Side-chain preferences of an antibody Fv against a CsbD-like protein

The surface covered by the binder consists of a short loop, the helical stretches on either side of it, and the end of a further helix. It offers acidic and basic side chains, a tyrosine and some accessible backbone. This patch belongs to a CsbD-like domain-containing protein from Ferrovibrio, and the binder is an antibody Fv. All structures and effects on binding described here are computed predictions, untested by any assay.

The target sequence, which may represent one domain of the protein, is: MPSWDRIEGNWKQFTGKVQERWGELTNDDLDIIAGRREQLVGKIQERYGIVTDQAERQVAAWMNDLVDADSRARPKPSKH

The starting Fv is: VH: QVQLQESGPGLVKPSQTLSLTCSFSGFSLSLDEFGIGWIRQPSGKGLEWLAYILGLGHKRYNPSLKSRLTISKDTSKNQVSLKITSVTAADTAVYFCARRRRQTFDYWGQGTLVTVSS VL: DIQMTQSTSSLSASVGDRVTITCRASQRIKRGLAWYQQKPGKAVKLLIYYASRLQSGVPSRFSGSGSGTDYTLTISSLQQEDFATYFCQQTFSDTPTFGQGTKLEIK

Predicted complex (target, then binder):
């Protein structure tokens, strides 16, 4: 299970999976987030118009899916 | 290969509901990476975005038309539909569906002309 | 709403010319800008996203630049197949808006 510290320290490796889950996050949003959990939650709230608890639950579920899938394979994120 | 195709009625009478269907292939609407948007173009005019829907169900509508628009998806059929209520001559246009990815529309259908006339 | 303005509605040019098309946003859009090509009878084609990134399959003679409110599409050596109408779109907000289009015509 990746800790949030590991995600923050390797942020560029995770941006592709973040955009896969939350396709409305822009490239600028990802730069502002810079791997910080609170910033990710805030940008999800902004782009999707949802309350904090809802965004926190989405992030928690995404973290669990990240562990359960082939997330041990860590391809470099690609820019589009 | 990514393909999208619009289908619609061609001719609709004023005050009726316009129904459009986008059939797509070559990708899946299983996550929010992809969505489907609708854009229209009146003859000789620019592009006007109408709505989009993402794979997990998140929707957005053009605020100026919101009360008249309904977008929905049928994931089992790879189809997205748009309804526009209470049409007038101002709704005469070519209607496009397009795949939304990372805030852009990266693949478009050919468009279908809808004429609103008595 | 973020208004997108393409001040030139049509532009005449010859094969081989360097062509620049401009687009202005009513507010800063932090490089959230895409360019599209439209030809009669053909599907609209995405050319550029995030102001300067070339979409896959698009010839390298197309490039984009800009920041803040002012953005450009450049065709470095115009080809016959490039005569079309070009639209910009801001991709910054969740309510997409397009410029009015610039028609590029053969001189």
């Amino acid at each position: 299970m990746p800790s949030w510290d590991r995600i923050e320290g390797n942020w560029k490796q995770f941006t592709g999976k973040v955009q896969e889950r939350w396709g409305e996050l822009t490239n600028d949003d990802l730069d502002i987030i810079a791997g910080r959990r609170e910033q990710l939650v805030g940008k999800i709230q902004e782009r999707y118009g949802i309350v904090t608890d809802q965004a926190e639950r989405q992030v928690a579920a995404w973290m669990n899916d990240l562990v359960d899938a082939d997330s041990r394979a860590r391809p470099k994120p690609s820019k589009h | 290969q990514v393909q999208l195709q619009e289908s619609g009625p061609g001719l609709v009478k004023p005050s009726q509901t316009l129904s459009l269907t986008c059939s797509f292939s070559g990708f899946s609407l299983s996550l929010d990476e992809f969505g489907i948007g609708w854009i229209r173009q009146p003859s000789g005019k620019g592009l006007e975005w109408l709505a989009y829907i993402l794979g997990l169900g998140h929707k957005r509508y053009n605020p100026s038309l919101k009360s008249r628009l309904t977008i929905s998806k049928d994931t089992s059929k790879n189809q997205v539909s748009l309804k526009i209520t209470s049409v007038t001559a101002a709704d005469t246009a070519v209607y496009f569906c397009a795949r939304r990815r990372r805030q852009t529309f990266d693949y478009w259908g050919q468009g279908t002309l809808v004429t609103v006339s008595s | 709403d973020i208004q997108m303005t393409q001040s030139t509605s049509s532009l005449s040019a010859s094969v081989g010319d360097r062509v620049t098309i401009t687009c202005r946003a009513s507010q800063r859009i932090k490089r959230g800008l895409a360019w599209y090509q439209q030809k009669p009878g053909k599907a609209v084609k995405l050319l550029i996203y995030y102001a300067s990134r070339l979409q896959s399959g698009v010839p390298s003679r197309f490039s984009g630049s800009g920041s803040g409110t002012d953005y450009t599409l450049t065709i470095s050596s115009l080809q016959q197949e490039d005569f079309a109408t070009y639209f910009c779109q801001q991709t910054f907000s969740d309510t997409p808006t397009f410029g009015q289009g610039t028609k590029l015509e053969i001189k």

Binder residues carry H: for the heavy chain or L: for the light chain, while target residues have no prefix. Numbering is sequential along each chain and follows no antibody convention. Each mutant is made from and compared with the parent, meaning the best design up to that point.

If H:D32→R is made, the binder is predicted to bind the target worse, so the starting design remains the parent. The aspartate, in CDR-H1, only grazes E20, R21, G23 and Y48, and the mutant cannot be placed reliably on the target. A longer, positive side chain may be unwelcome so near R21.

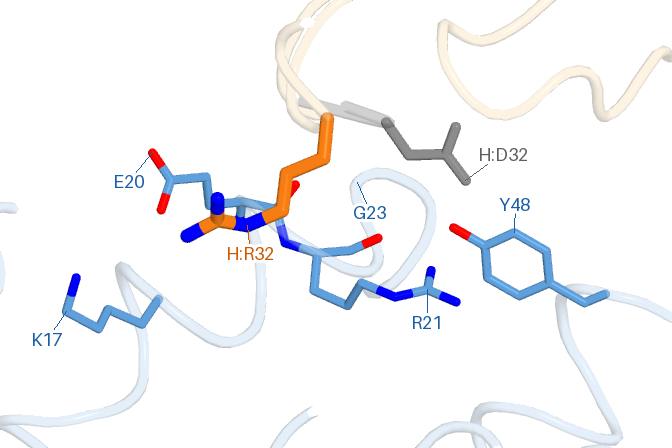
H:D32→R overlaid on the parent's pose near K17, E20, R21, G23 and Y48, with the old side chain gray, the new one orange and target residues blue. In every panel, a dashed line is a polar contact in that particular model; only those that persist from model to model count as bonds in the text.

In the H:Q103→K/L:Y49→V mutant, the binder's modelled hold on the target is weaker, and neither replacement is kept. The CDR-H3 glutamine hydrogen-bonds to the backbone of G23 and L25 and rests against T26, whereas the framework tyrosine has no steady target contact. The mutant's pose is uncertain. Lysine cannot both donate and accept hydrogen bonds as an amide does and may fit the loop poorly, although the valine could also contribute.

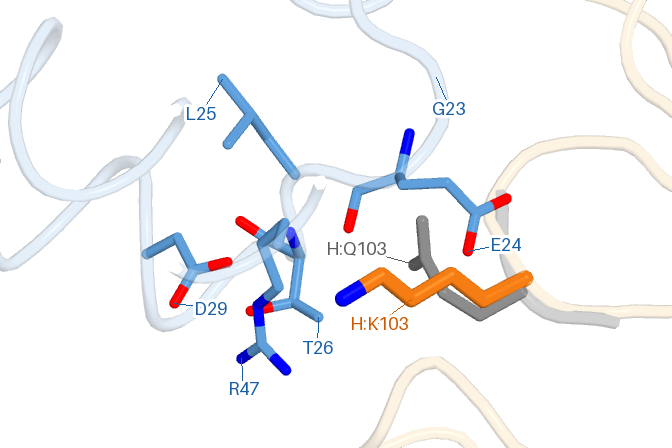
H:Q103→K on the parent's pose, with G23 to T26, D29 and R47.

For H:R100→L/H:Q103→R, the prediction is reduced binding, and the parent stands. Both positions lie in CDR-H3, where H:R100 forms a salt bridge with E24 and H:Q103 holds the neighbouring backbone. No dependable pose emerges for the mutant. Leucine cannot pair with a carboxylate, which offers a plausible cause, but this comparison does not separate the two replacements.

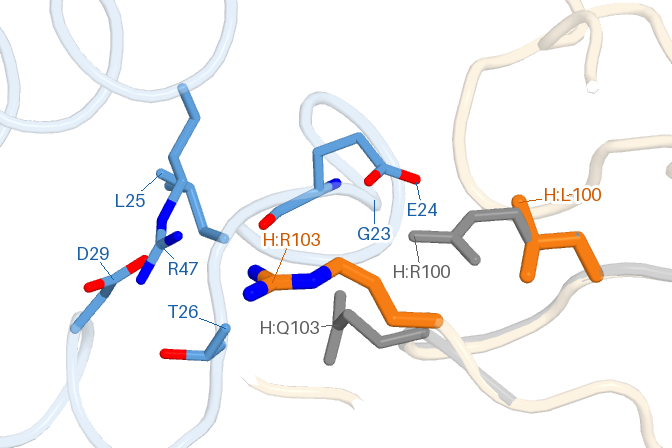
H:R100→L/H:Q103→R on the parent's pose, with G23 to T26, D29 and R47.

The H:L54→Y/H:R60→E mutant is dropped, as it is expected to bind worse. In the parent's CDR-H2, H:L54 lies against E24, and H:R60 brushes R47, Y48 and G49. The new contacts cannot be assigned with confidence. Tyrosine may be too bulky for the leucine's place, or the charge reversal may be unfavourable against a patch with several acids, despite the nearby R47.

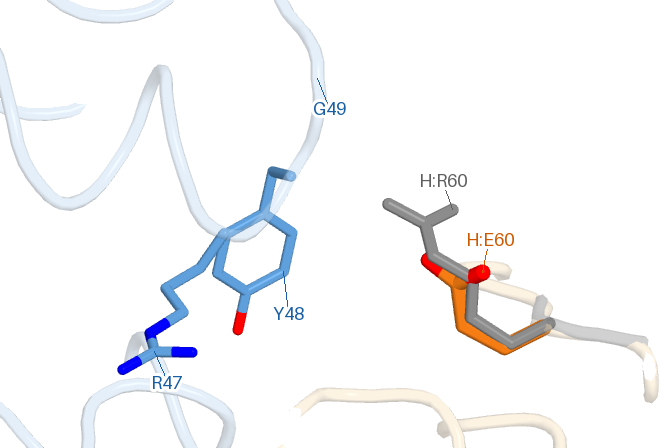
H:R60→E on the parent's pose, beside R47, Y48 and G49.

If H:D32→K/L:Y49→E is introduced, binding is predicted to be worse, and the pair is discarded. The aspartate makes only glancing contact around R21, the tyrosine makes none that persists, and the mutant has no well-defined pose. Both arginine and lysine at H:32 accompany a loss, consistent with positive charge being disfavoured there, though here the framework glutamate confounds the comparison.

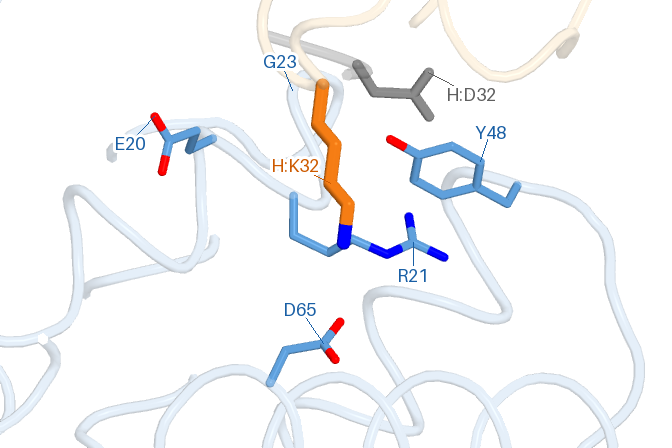
H:D32→K on the parent's pose, with E20, R21, G23, Y48 and D65.

In the L:R31→N/L:Y49→H mutant, the computed hold on the target is stronger, and this design becomes the parent. Neither L:31, in CDR-L1, nor the framework position L:49 touches the target steadily before or after replacement, so direct contacts do not explain the gain. An indirect effect on loop conformation or local charge is possible, and the credit belongs to the pair.

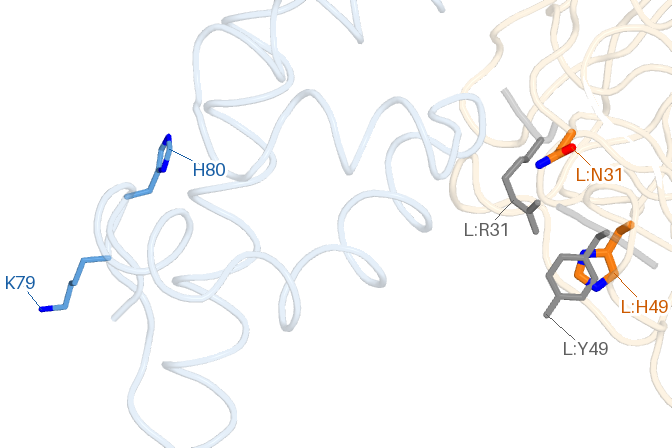
L:R31→N/L:Y49→H, shown with K79 and H80 of the target.

For H:E33→V/H:L54→Y, the prediction is greatly reduced binding, and neither replacement is carried forward. In the parent, H:E33 of CDR-H1 lies against E20 and shares a backbone-to-backbone hydrogen bond with it, at the price of bringing two negative charges together, while H:L54 contacts E24. Valine would remove that repulsion, but its branched side chain might disturb the backbone. Tyrosine at H:54 again appears in a poorer mutant, yet without a trustworthy pose or a single replacement the cause stays open.

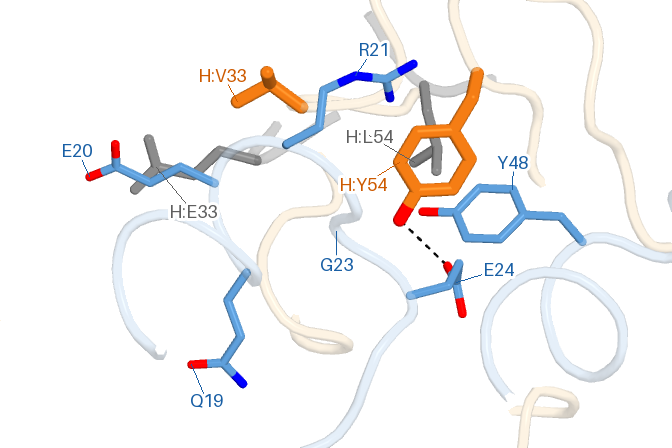
H:E33→V/H:L54→Y, with Q19, E20, R21, G23, E24 and Y48.

The H:E33→V/H:Q103→G mutant is set aside, with far worse predicted binding. Besides altering the residue that meets E20, it removes the glutamine side chain, which in this parent contacts T26 as the residue hydrogen-bonds to the G23 backbone. The resulting complex is poorly defined. Glycine could leave a gap and loosen CDR-H3, but the valine shared with the preceding mutant is an equally reasonable suspect.

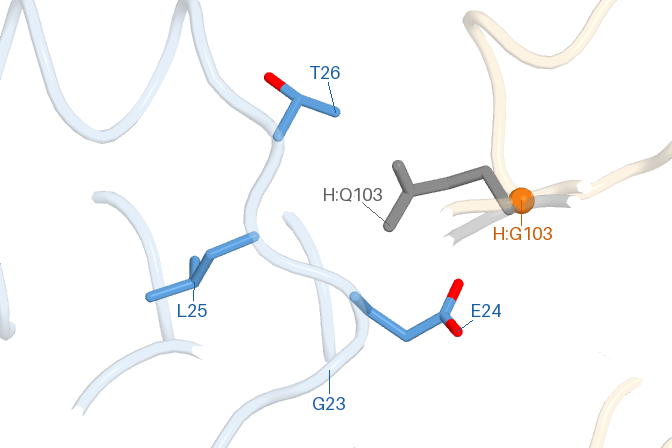
H:Q103→G on the parent's pose, beside G23, E24, L25 and T26.

If H:L31→E/H:L56→I is made, the binder is expected to bind worse, and the parent is retained. H:L31 in CDR-H1 leans on E20, and H:L56 in CDR-H2 on R21. Where the new side chains would settle is unclear. Glutamate would probably bring another negative charge close to E20, while isoleucine keeps the hydrophobic character but changes the shape presented to R21.

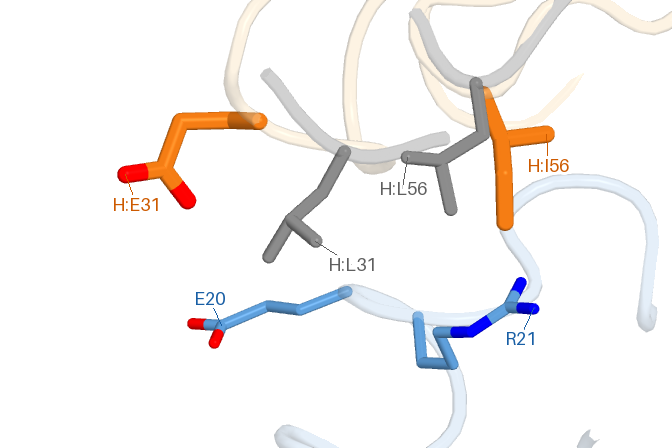
H:L31→E/H:L56→I on the parent's pose, with E20 and R21.

In the H:D32→W/H:Y52→H mutant, the predicted hold is far weaker, so both replacements are rejected. In this parent H:D32 hydrogen-bonds to Y48, and H:Y52 of CDR-H2 sits against E24 and hydrogen-bonds to it. No convincing arrangement is found for the mutant. A large indole may not fit where a small polar group meets Y48, and the shorter histidine may not reach E24; either could account for the loss.

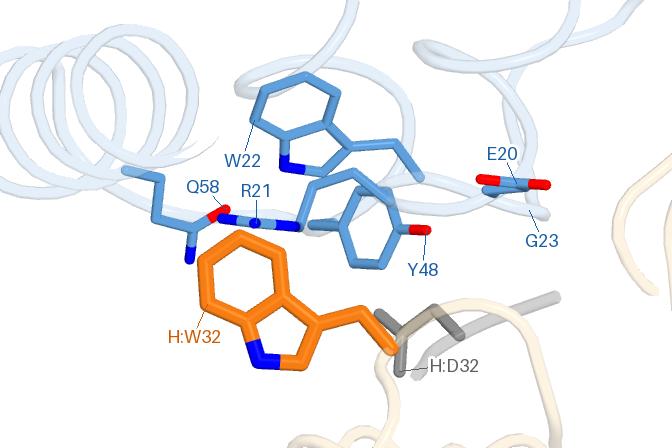
H:D32→W, with E20 to G23, Y48 and Q58.

For H:Q103→R alone, the prediction is enhanced binding, and the mutant becomes the parent. Glutamine bonds to the G23 backbone and contacts T26. Arginine keeps the T26 contact and engages E24 through packing, a salt bridge and a hydrogen bond to its backbone, which apparently outweighs the proximity of the positive R47. The pose also shifts. H:L31 loses its contact with E20 and H:E33 its backbone bond to that residue, while H:D32 exchanges its hydrogen bond to Y48 for one to Q58, and both H:D32 and H:L54 settle against Y48.

The same arginine accompanies a loss when paired with H:R100→L, which points to the leucine as the liability there, although the parents differ too. The poorer lysine mutant hints that positive charge alone is insufficient, but it also carries a second replacement.

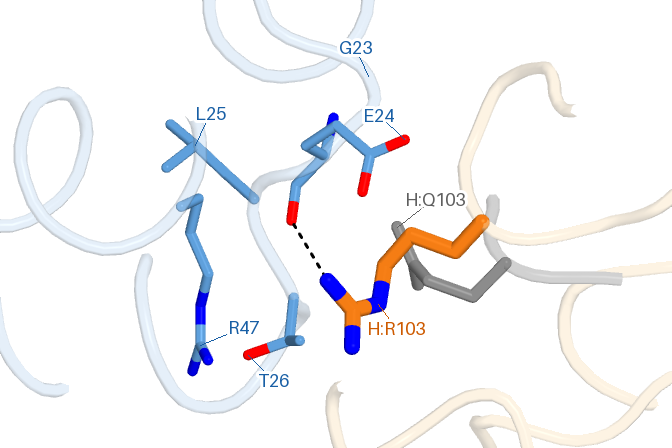
H:Q103→R, with G23, E24, L25, T26 and R47.

The L:D94→I mutant is dropped, since it is predicted to bind far worse. This CDR-L3 aspartate forms a salt bridge with R47 while lying near the like-charged E24. Isoleucine removes both the attraction and the repulsion, and the binder no longer finds a reliable pose. The bridge therefore seems to matter more, perhaps partly because it offsets the charge of R47 close to H:R103.

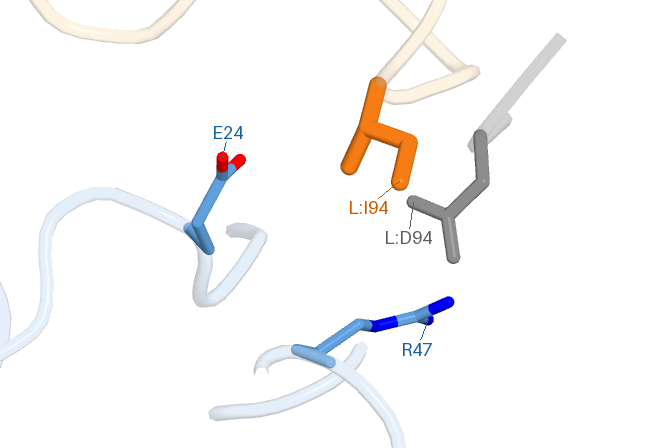
L:D94→I, with E24 and R47.

If L:K30→H is made, modelled binding is far worse, and the lysine stays. From CDR-L1, L:K30 makes a backbone hydrogen bond with N27 and lies against D28, with which it forms a salt bridge. Histidine keeps no steady contact with the target. Being shorter and mostly uncharged at neutral pH, it probably lacks both the reach and the charge suited to this acidic helical segment.

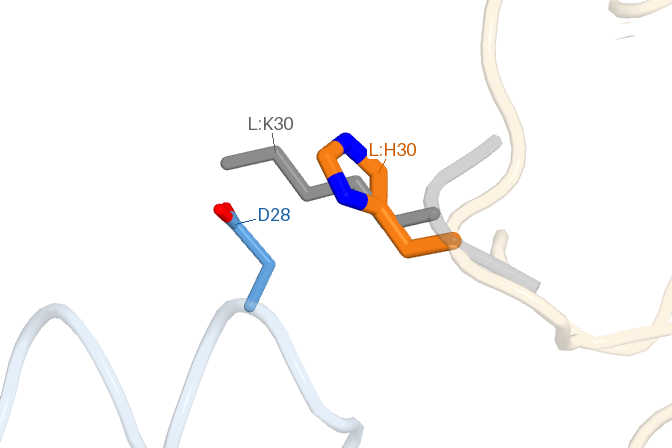
L:K30→H, beside D28.

In the H:Y52→R/L:F92→S mutant, the computed hold is stronger, and both replacements pass into a new parent. In the shifted pose H:Y52 has no steady target contact left to lose, and the arginine only skims R47. In CDR-L3, the phenylalanine resting on D28 gives way to a serine that lightly touches T26 and D28. Elsewhere, L:K30 gains a salt bridge with D31. A small polar residue at L:92 may give the lysine better access to these acids, but neither replacement is examined alone.

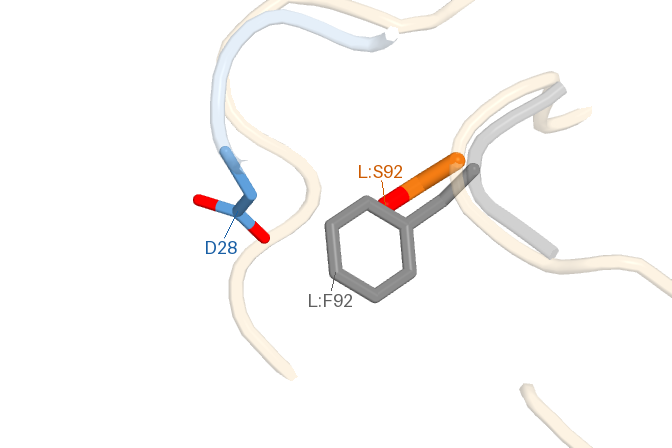
L:F92→S, beside D28.

For H:G35→A/H:R100→L, the prediction is sharply reduced binding, and the parent is unchanged. Position H:35, in CDR-H1, has no steady target contact as either residue. At H:100, the salt bridge with E24 is reduced to a marginal touch. H:R103 also loses its salt bridge and backbone bond to E24, and H:D32 its bond to Q58. In exchange, H:R52 pairs with E24, H:R102 meets E20 and H:R103 bonds to the G23 backbone, evidently without compensating. Both mutants containing H:R100→L fare worse, suggesting that this arginine helps organise the contacts around E24, although a structural effect of the alanine cannot be excluded.

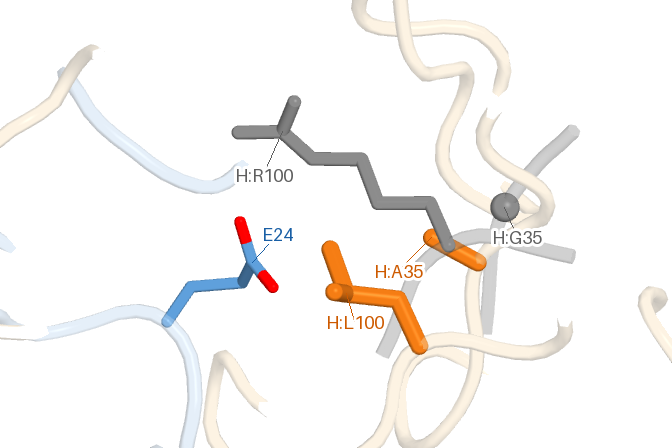
H:G35→A/H:R100→L, with E24.

The best design of the series thus carries H:Y52→R/H:Q103→R/L:R31→N/L:Y49→H/L:F92→S. It is predicted to bind far better than the starting Fv, and its interface is modelled with confidence.

Its sequence is: VH: QVQLQESGPGLVKPSQTLSLTCSFSGFSLSLDEFGIGWIRQPSGKGLEWLARILGLGHKRYNPSLKSRLTISKDTSKNQVSLKITSVTAADTAVYFCARRRRRTFDYWGQGTLVTVSS VL: DIQMTQSTSSLSASVGDRVTITCRASQRIKNGLAWYQQKPGKAVKLLIHYASRLQSGVPSRFSGSGSGTDYTLTISSLQQEDFATYFCQQTSSDTPTFGQGTKLEIK

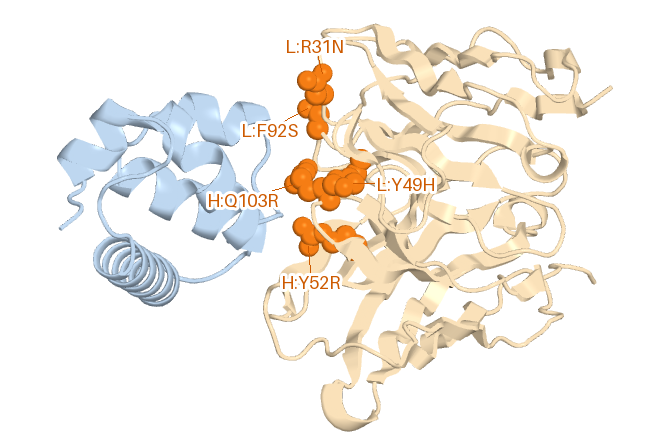
The whole final complex, with the target pale blue, the binder pale orange and the side chains that differ from the start as orange spheres.

Taken together, the predictions favour a binder that matches this target's charges locally. At the centre, arginines at H:100 and H:103 both pair with E24, and the latter also holds the loop backbone and contacts T26. A long, positive side chain at L:30 serves D28 and D31, and an acid at L:94 answers R47. Single replacements support the choices at H:103, L:30 and L:94 most directly. A small acid also appears to suit H:32, which in the final complex bridges to R21 and hydrogen-bonds to Q58. Around these, H:L54 lies against E24 and Y48, H:H58 bonds to the R47 backbone and covers Y48 and G49, and L:Y50 bonds to Q19, although the last two binder positions are never varied.

The predictions argue against removing the charge at L:30 or L:94 and against placing a positive residue at H:32. Less certainly, because the evidence comes from paired replacements, they disfavour leucine at H:100, large aromatic side chains at H:32 or H:54, valine at H:33, and lysine or glycine at H:103. Arginine at H:52 with serine at L:92, and asparagine at L:31 with histidine at L:49, are favoured as pairs, with their individual contributions unresolved.